# Substitutions in a minibinder against a predicted actinomycete transcriptional regulator

Target, a predicted transcriptional regulator from Actinomycetes (possibly a single domain): MAGQRRRASGELELDVLRVLWSNDVALTAKEIQEVFAEPVPAYTTILTTLERLRAKGDVVRAGEGSRGFRFTAAHSESEHTSRVMLSQLATSTDRSAALLKFAGNLDARDVDLLRDALTPRRARRRSD

Starting minibinder, 74 residues: SSNMTIPELEAREDALEARLIRLLEGKVSAKKALENEGIGSEQEIENYKRELAITEKAYAKTARDLKAARRAAQ

Predicted complex (target, then binder):
């Protein structure tokens, strides 16, 4: 896949989010662009991608336009993955088939993780 | 114009970036309103696309001019 085509829109969105998740500070669009390896996306493409992510609620923009606009990811990577999975399920015309296919394709470790997460916990509900 | 100082080019670049961001916000908002509520028009979205294209060209020229000015000052 690498080197066969330029990035698709969704591919670039995820790459921008990965840059933001890898950094503990808000970044400018220029700083985000500088992290990319070749081929480096055009600056205005980074801006377009950031606005699409902001509109979806995946990125937070702060500051003003005097080289002060900065961006952070709105959700952790795990939270983002959960949101995407639920969104894809919500758009399925046959949710039952999608869930059964998903469950049937999990590897053993993921089956165990899911089973544990869905099993009522006997661990005390010490009022967390 | 073609002989702007580095501070003038930097200020212009910042202004064009802010305008790009405002236009992108407007386009996304207009698309959402039309798609989700049937409010607005395709012409409004096309107007945003036209303004974005003009502003992108101006930004790219300003960025080239700034790079050239900085190189000449080294």
């Amino acid at each position: 896949m690498a080197g066969q085509r330029r990035r698709a829109s969704g591919e670039l969105e995820l790459d921008v989010l990965r840059v933001l998740w890898s950094n503990d500070v808000a970044l400018t669009a220029k700083e985000i662009q500088e992290v990319f390896a070749e081929p480096v996306p055009a600056y205005t493409t980074i801006l377009t991608t950031l606005e699409r992510l902001r509109a979806k609620g995946d990125v937070v923009r702060a500051g003003e336009g005097s080289r002060g606009f900065r961006f952070t990811a709105a959700h952790s990577e795990s939270e983002h993955t959960s949101r995407v999975m639920l969104s894809q399920l919500a758009t399925s015309t046959d949710r039952s088939a999608a869930l059964l296919k998903f469950a049937g394709n999990l590897d053993a470790r993921d089956v165990d993780l899911l089973r544990d997460a869905l099993t009522p916990r006997r661990a005390r509900r010490r009022s967390d | 114009s073609s002989n702007m100082t580095i501070p003038e080019l930097e200020a212009r670049e910042d202004a064009l970036e802010a305008r790009l961001i405002r236009l992108l916000e407007g386009k996304v908002s207009a698309k959402k309103a039309l798609e989700n509520e049937g409010i607005g028009s395709e012409q409004e979205i096309e107007n945003y696309k036209r303004e974005l294209a003009i502003t992108e060209k101006a930004y790219a020229k300003t960025a080239r001019d700034l790079k050239a000015a900085r190189r000449a000052a080294q």

The site includes a helical stretch of the target carrying Tyr43, Thr44, Leu47, Thr48 and Glu51, along with Arg61, Ser66, Arg67 and Phe69. The binder's first helix supplies most of the starting interface through Asp14, Glu17, Ala18, Leu20, Ile21, Leu24 and Glu25. Its second helix adds Glu56 and Tyr59.

Nothing here is measured; all structures and outcomes are computed predictions. Each mutant is built from and compared with the best design so far, the incumbent.

## 1. Asp14 to Asn

All told, the Asp14 to Asn mutant is predicted to bind the target more strongly, and it becomes the incumbent. On the first helix, aspartate rests against target Ser66 and Arg67. Asparagine stays against Ser66 and hydrogen-bonds to its backbone. An amide can donate a hydrogen bond where a carboxylate cannot, which may explain the gain.

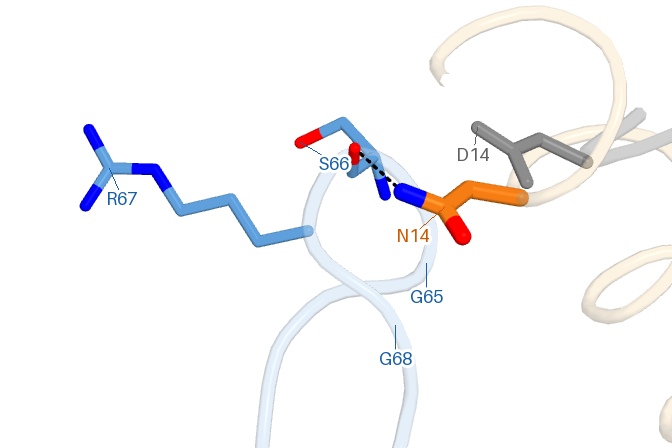
Binder Asp14 (gray) to Asn (orange), with target Gly65, Ser66, Arg67 and Gly68 in blue. Each close-up shows one of several predicted models, with close polar atoms joined by dashes; the discussion ignores those that don't recur across predictions.

## 2. Leu24 to Ile and Tyr59 to Arg

Per the model, Leu24 to Ile with Tyr59 to Arg probably enhances recognition of the target, and both are carried forward. Isoleucine meets the same target residues as leucine (Leu47, Thr48 and Glu51), while arginine takes tyrosine's place against target Tyr43. Binder Glu13 loses a salt bridge to target Lys30. These contacts do not explain the gain, and neither substitution can be credited alone.

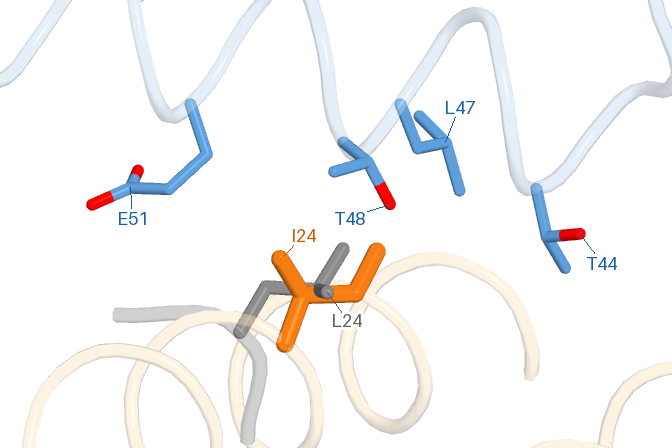
Leu24 to Ile, beside target Thr44, Leu47, Thr48 and Glu51.

## 3. Glu25 to Gln

Applied to this binder, Glu25 to Gln is predicted to be detrimental to binding, so the incumbent stands. Glutamate sits near the like-charged target Glu51 but forms a salt bridge with target Arg61. Glutamine hydrogen-bonds to Glu51 and gives up that bridge. The lost charge pairing seems to outweigh the relief from repulsion.

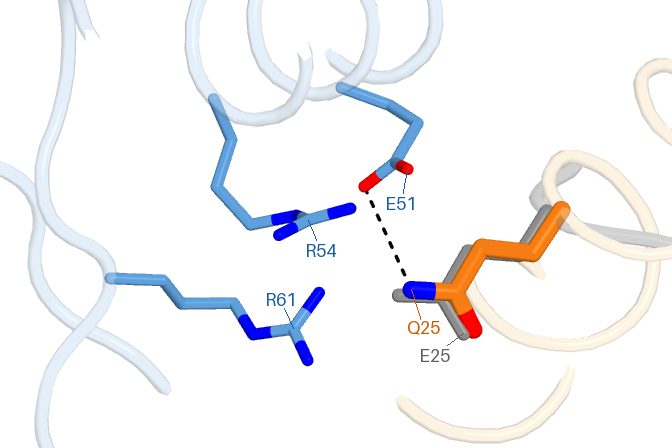
Glu25 to Gln, with target Glu51, Arg54 and Arg61.

## 4. Ile24 to Lys

After Ile24 to Lys, the predicted affinity is far lower, and isoleucine stays. It nestles against target Leu47, Thr48 and Glu51, whereas the mutant cannot be placed reliably on the target. Partly burying a charge beside Leu47 probably costs more than any pairing with Glu51 returns.

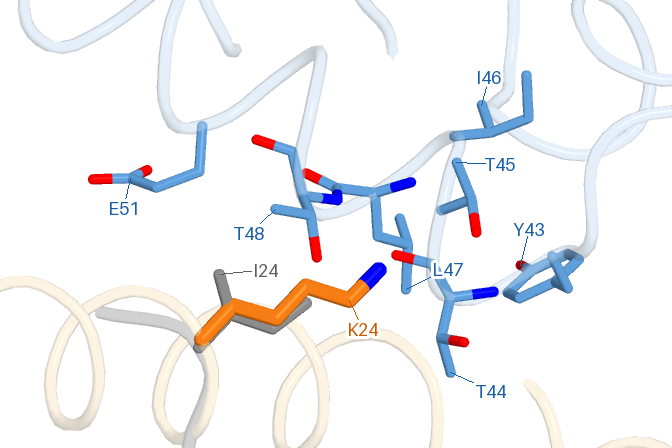
Ile24 to Lys, overlaid on the incumbent's pose near target Leu47, Thr48 and Glu51.

## 5. Arg59 to Leu

Overall, the Arg59 to Leu mutant is expected to bind much more weakly and is dropped. Both side chains touch target Tyr43 from the second helix. Binder Leu20 loses its own contact with that ring, although binder Glu25 gains a salt bridge to target Arg54. Position 59 may prefer a polar tip, but the contacts hardly explain so large a loss.

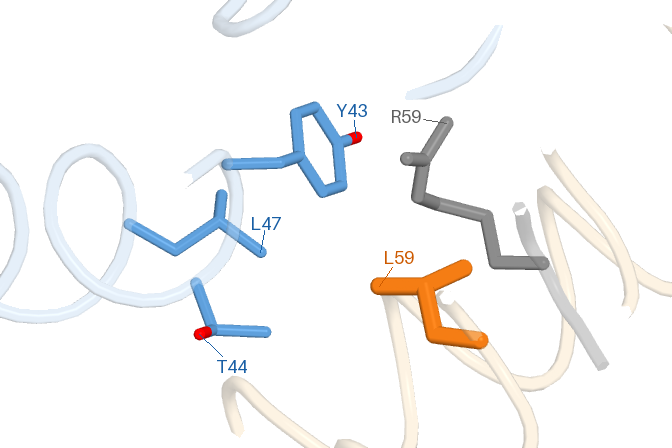
Arg59 to Leu, with target Tyr43, Thr44 and Leu47.

## 6. Glu17 to Val

Per the model, Glu17 to Val probably impairs recognition severely, so glutamate is retained. It hydrogen-bonds to target Tyr43 and lies against both that ring and target Leu47. The mutant has no dependable binding geometry, plausibly because valine is too short and lacks a polar group.

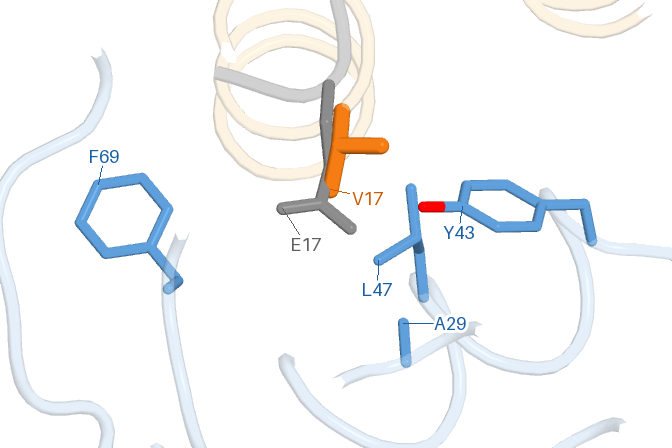
Glu17 to Val, overlaid on the incumbent's pose near target Ala29, Tyr43, Leu47 and Phe69.

## 7. Val28 to Arg

In this binder, Val28 to Arg is predicted to benefit binding, and it joins the incumbent. Valine, late in the first helix, makes no consistent target contact. Arginine comes near target Arg52, a like charge that would not itself help. The benefit may be indirect: binder Glu25 gains a salt bridge to target Arg54, and binder Arg70 no longer sits near target Lys30.

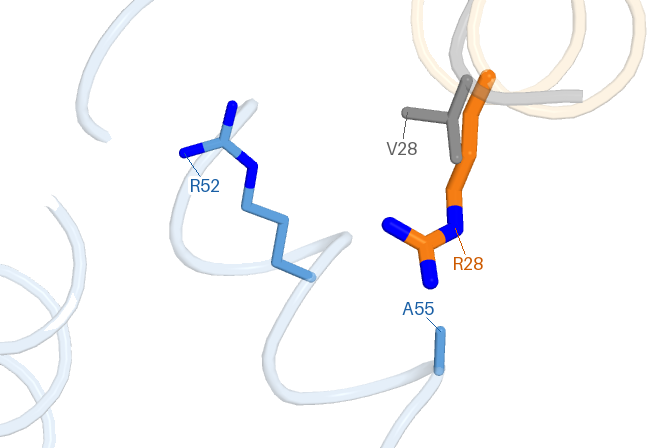
Val28 to Arg, with target Arg52 and Ala55.

## 8. Glu17 to Ser and Glu25 to Lys

After Glu17 to Ser and Glu25 to Lys, the computed affinity is far lower, and neither is kept. In the incumbent, Glu17 hydrogen-bonds to target Tyr43 and Glu25 pairs with target Arg54. The mutant's placement is uncertain. Shortening one side chain, reversing the other's charge, or both could be responsible.

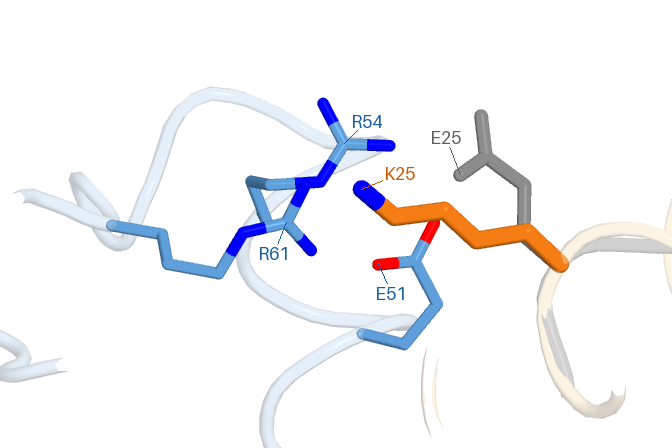
Glu25 to Lys, overlaid on the incumbent's pose near target Glu51, Arg54 and Arg61.

## 9. Glu17 to Ser

All told, the single Glu17 to Ser mutant is predicted to bind far more weakly and is discarded. Again no reliable complex emerges. Serine is polar but probably cannot match glutamate's reach to target Tyr43 and Leu47. This substitution suffices for a large loss, leaving the effect of lysine at binder position 25 unresolved.

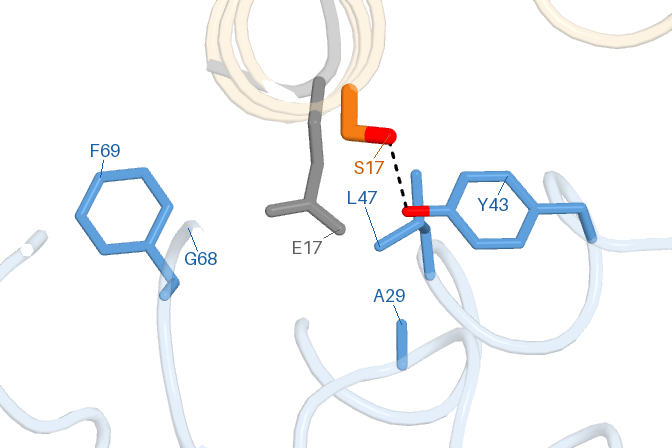
Glu17 to Ser, with target Ala29, Tyr43, Leu47 and Phe69.

## 10. Ala18 to Gln and Ile21 to Leu

According to the model, Ala18 to Gln with Ile21 to Leu probably impairs recognition greatly, and the incumbent stands. Glutamine makes fuller contact with target Phe69, which alanine only grazes. Leucine keeps isoleucine's contacts with target Leu47 and Phe69 but loses Arg61. Isoleucine's branching may fit better here, though the two substitutions cannot be separated.

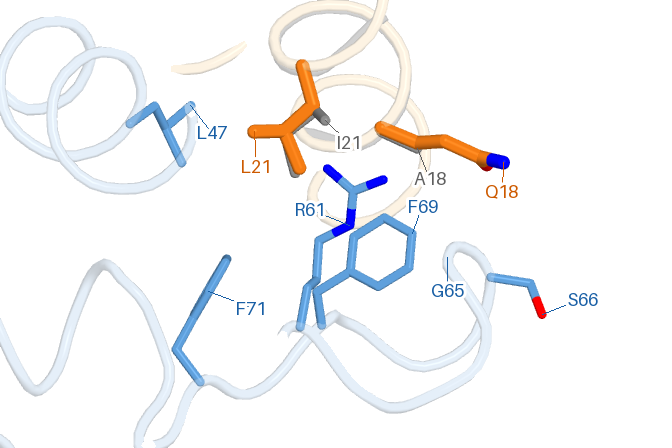
Ala18 to Gln and Ile21 to Leu, with target Leu47, Arg61, Ser66 and Phe69.

## 11. Glu56 to Ile

Applied to this binder, Glu56 to Ile is predicted to be highly detrimental to binding and is not kept. Glutamate reaches from the second helix to target Thr44; with isoleucine, the binder has no clear docking position. A branched hydrocarbon is presumably a poorer partner for the threonine hydroxyl.

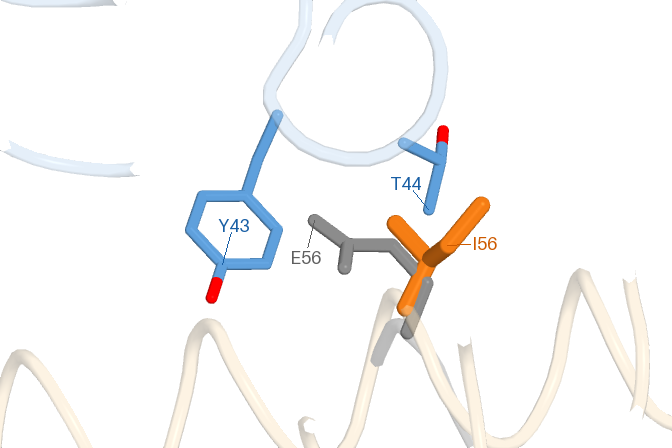
Glu56 to Ile, overlaid on the incumbent's pose near target Tyr43 and Thr44.

## 12. Arg59 to Glu

After Arg59 to Glu, the predicted affinity is higher, making this the incumbent. Glutamate preserves the contact with target Tyr43 and adds a salt bridge to target Lys30. Binder Glu13 also regains its bridge to that lysine, while binder Asn14 loses touch with target Arg67. Offering Lys30 negative charge from both helices likely accounts for the improvement.

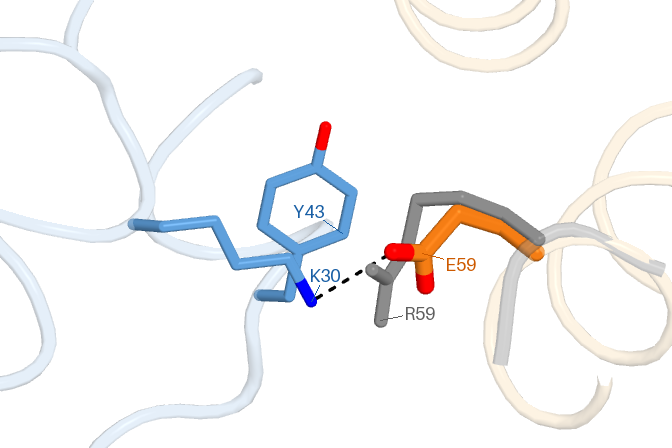
Arg59 to Glu, with target Lys30 and Tyr43.

## 13. Leu20 to Arg

Overall, the Leu20 to Arg mutant is expected to bind far more weakly, so leucine remains. It sits against target Tyr43, Thr44 and Leu47, a largely nonpolar patch at the centre of the site. The mutant cannot be positioned with confidence, probably because arginine brings bulk and charge that this surface cannot accommodate.

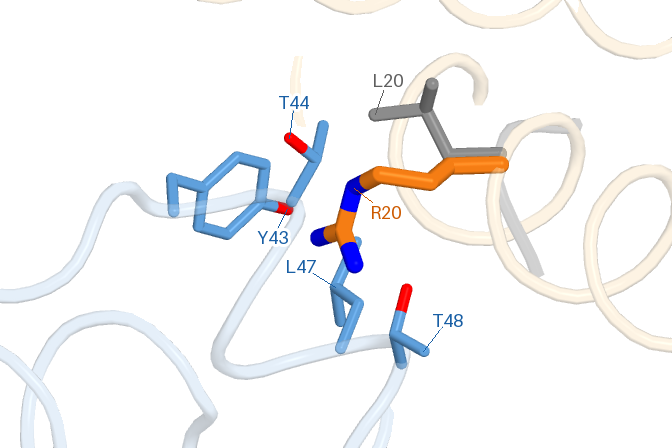
Leu20 to Arg, overlaid on the incumbent's pose near target Tyr43, Thr44 and Leu47.

## 14. Ile24 to His

Per the model, Ile24 to His probably impairs recognition severely, and it is rejected. Isoleucine's fit against target Leu47, Thr48 and Glu51 gives way to an uncertain arrangement. Together with the lysine result, this suggests that the position needs an aliphatic side chain, which a flat, polar ring mimics poorly.

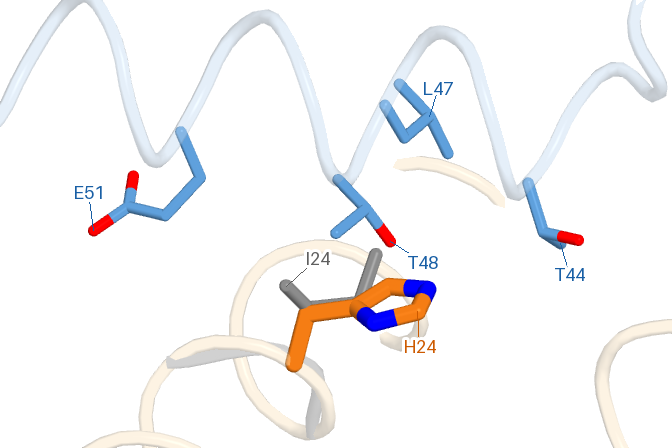
Ile24 to His, overlaid on the incumbent's pose near target Leu47, Thr48 and Glu51.

## 15. Glu17 to Val

Applied to the binder now carrying Arg28 and Glu59, Glu17 to Val is again predicted to be highly detrimental to binding and is dropped. This time valine touches target Tyr43, but the hydrogen bond and the contact with target Leu47 are gone. Binder Glu13 and Glu59 also lose their bridges to target Lys30, and binder Asn14 leaves target Gly68. Glu17 thus appears to help seat the surrounding interface.

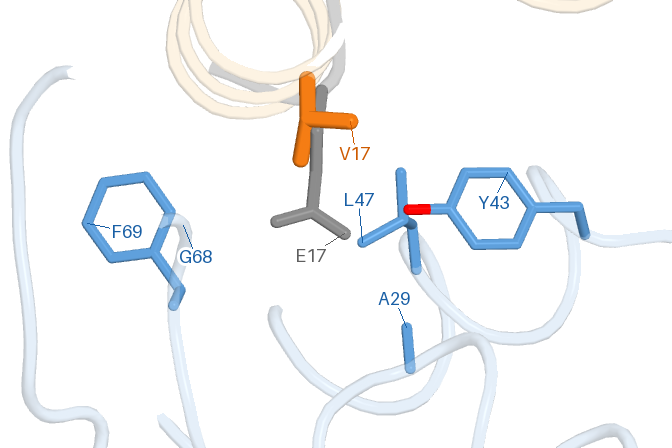
Glu17 to Val, with target Ala29, Tyr43, Leu47, Gly68 and Phe69.

## 16. Arg28 to Gln

After Arg28 to Gln, the computed affinity is about the same, and the incumbent keeps arginine. In that design, Arg28 forms a salt bridge with target Glu51 but also lies near the positive target Arg54. Glutamine merely brushes target Arg52. Losing an attraction and a repulsion together may leave little net change.

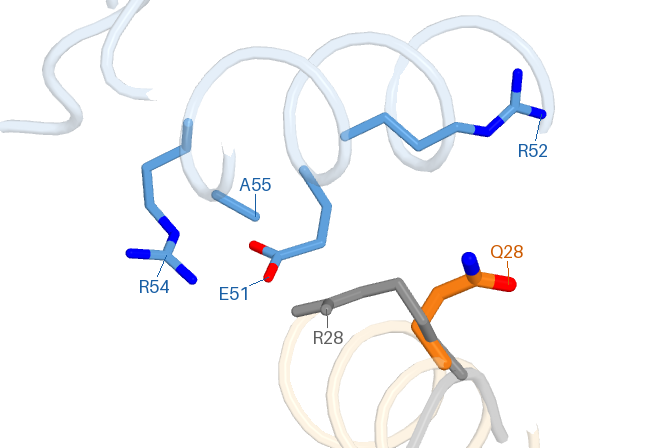
Arg28 to Gln, with target Glu51, Arg52, Arg54 and Ala55.

## 17. Asn14 to Lys

All told, the Asn14 to Lys mutant is predicted to bind more weakly, so asparagine stays. Lysine still touches target Gly68 but loses Ser66 and its backbone hydrogen bond. Binder Ala18 gains contact with target Phe69, while binder Glu17 fits less closely against target Tyr43. As with aspartate, the missing backbone bond is a plausible cause.

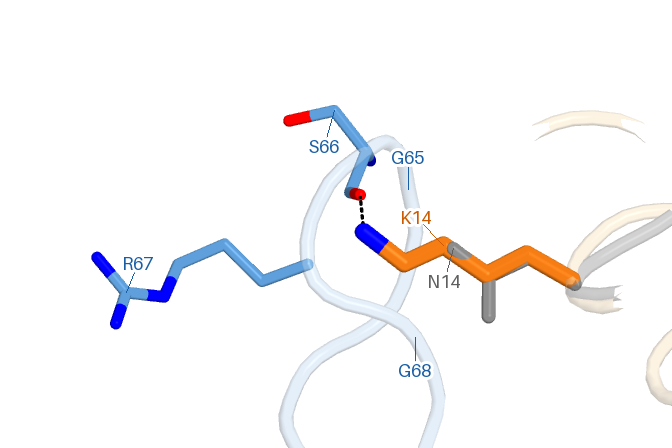
Asn14 to Lys, with target Gly65, Ser66, Arg67 and Gly68.

## 18. Glu13 to Pro and Ala18 to Leu

According to the model, Glu13 to Pro with Ala18 to Leu probably impairs recognition greatly, and neither is carried forward. In the incumbent, Glu13 pairs with target Lys30 and Ala18 just reaches target Phe69. The mutant finds no trustworthy placement. Proline could distort the first helix, or leucine could crowd Phe69.

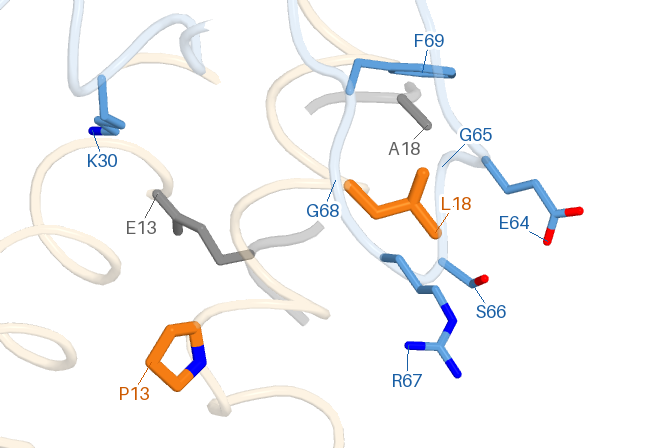
Glu13 to Pro and Ala18 to Leu, overlaid on the incumbent's pose near target Lys30, Ser66 and Phe69.

## 19. Glu13 to Pro

Applied alone, Glu13 to Pro is predicted to be highly detrimental to binding, and the incumbent stands. The complex is again poorly defined. Proline cannot form the salt bridge to target Lys30 and lacks the backbone NH that helps hold a helix together; either may matter. It is sufficient for a large loss, so the effect of leucine at binder position 18 remains unknown.

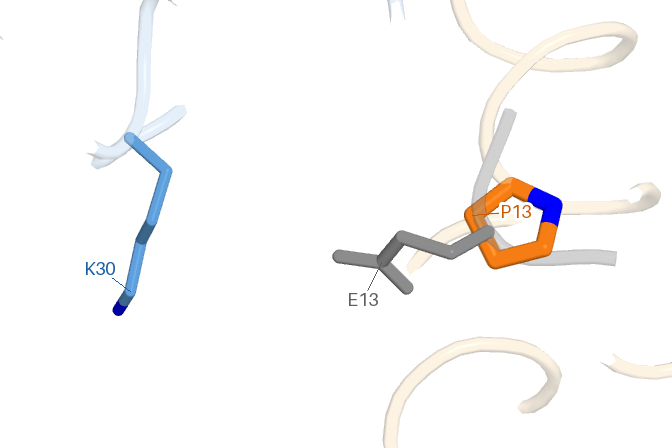
Glu13 to Pro, with target Lys30.

## The final design and what the target wants

The best design overall comes from mutant 12: SSNMTIPELEARENALEARLIRLIEGKRSAKKALENEGIGSEQEIENYKRELAITEKAEAKTARDLKAARRAAQ

Relative to the start, it carries Asp14 to Asn, Leu24 to Ile, Val28 to Arg and Tyr59 to Glu. Its predicted binding is far better, and its interface is modelled with confidence.

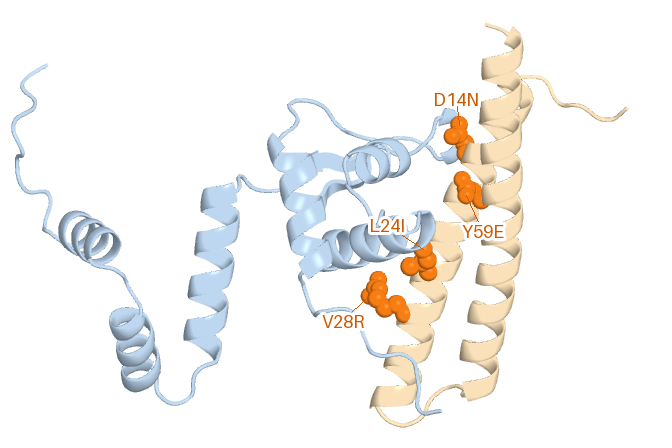
The final complex, with the target pale blue, the binder pale orange and side chains that differ from the start as orange spheres.

The predictions favor an aliphatic core of binder Leu20, Ile21 and Ile24 around target Leu47. Beside it they favor a long hydrogen-bonding side chain, binder Glu17, for target Tyr43, and a small amide, binder Asn14, for the backbone of target Ser66.

At the edges they favor acids: binder Glu13 and Glu59 for target Lys30, and binder Glu56, which hydrogen-bonds to target Thr44 in the final model. Glutamate is also preferred to glutamine at binder position 25, although its salt bridges vary between designs and are absent from the final one. Binder position 28 accepts arginine or glutamine about equally.

The predictions disfavor lysine or histidine at binder position 24, arginine at 20, short side chains at 17, lysine at 14 and proline at 13. They also argue against isoleucine at 56, leucine at 59, and the combination of glutamine at 18 with leucine at 21.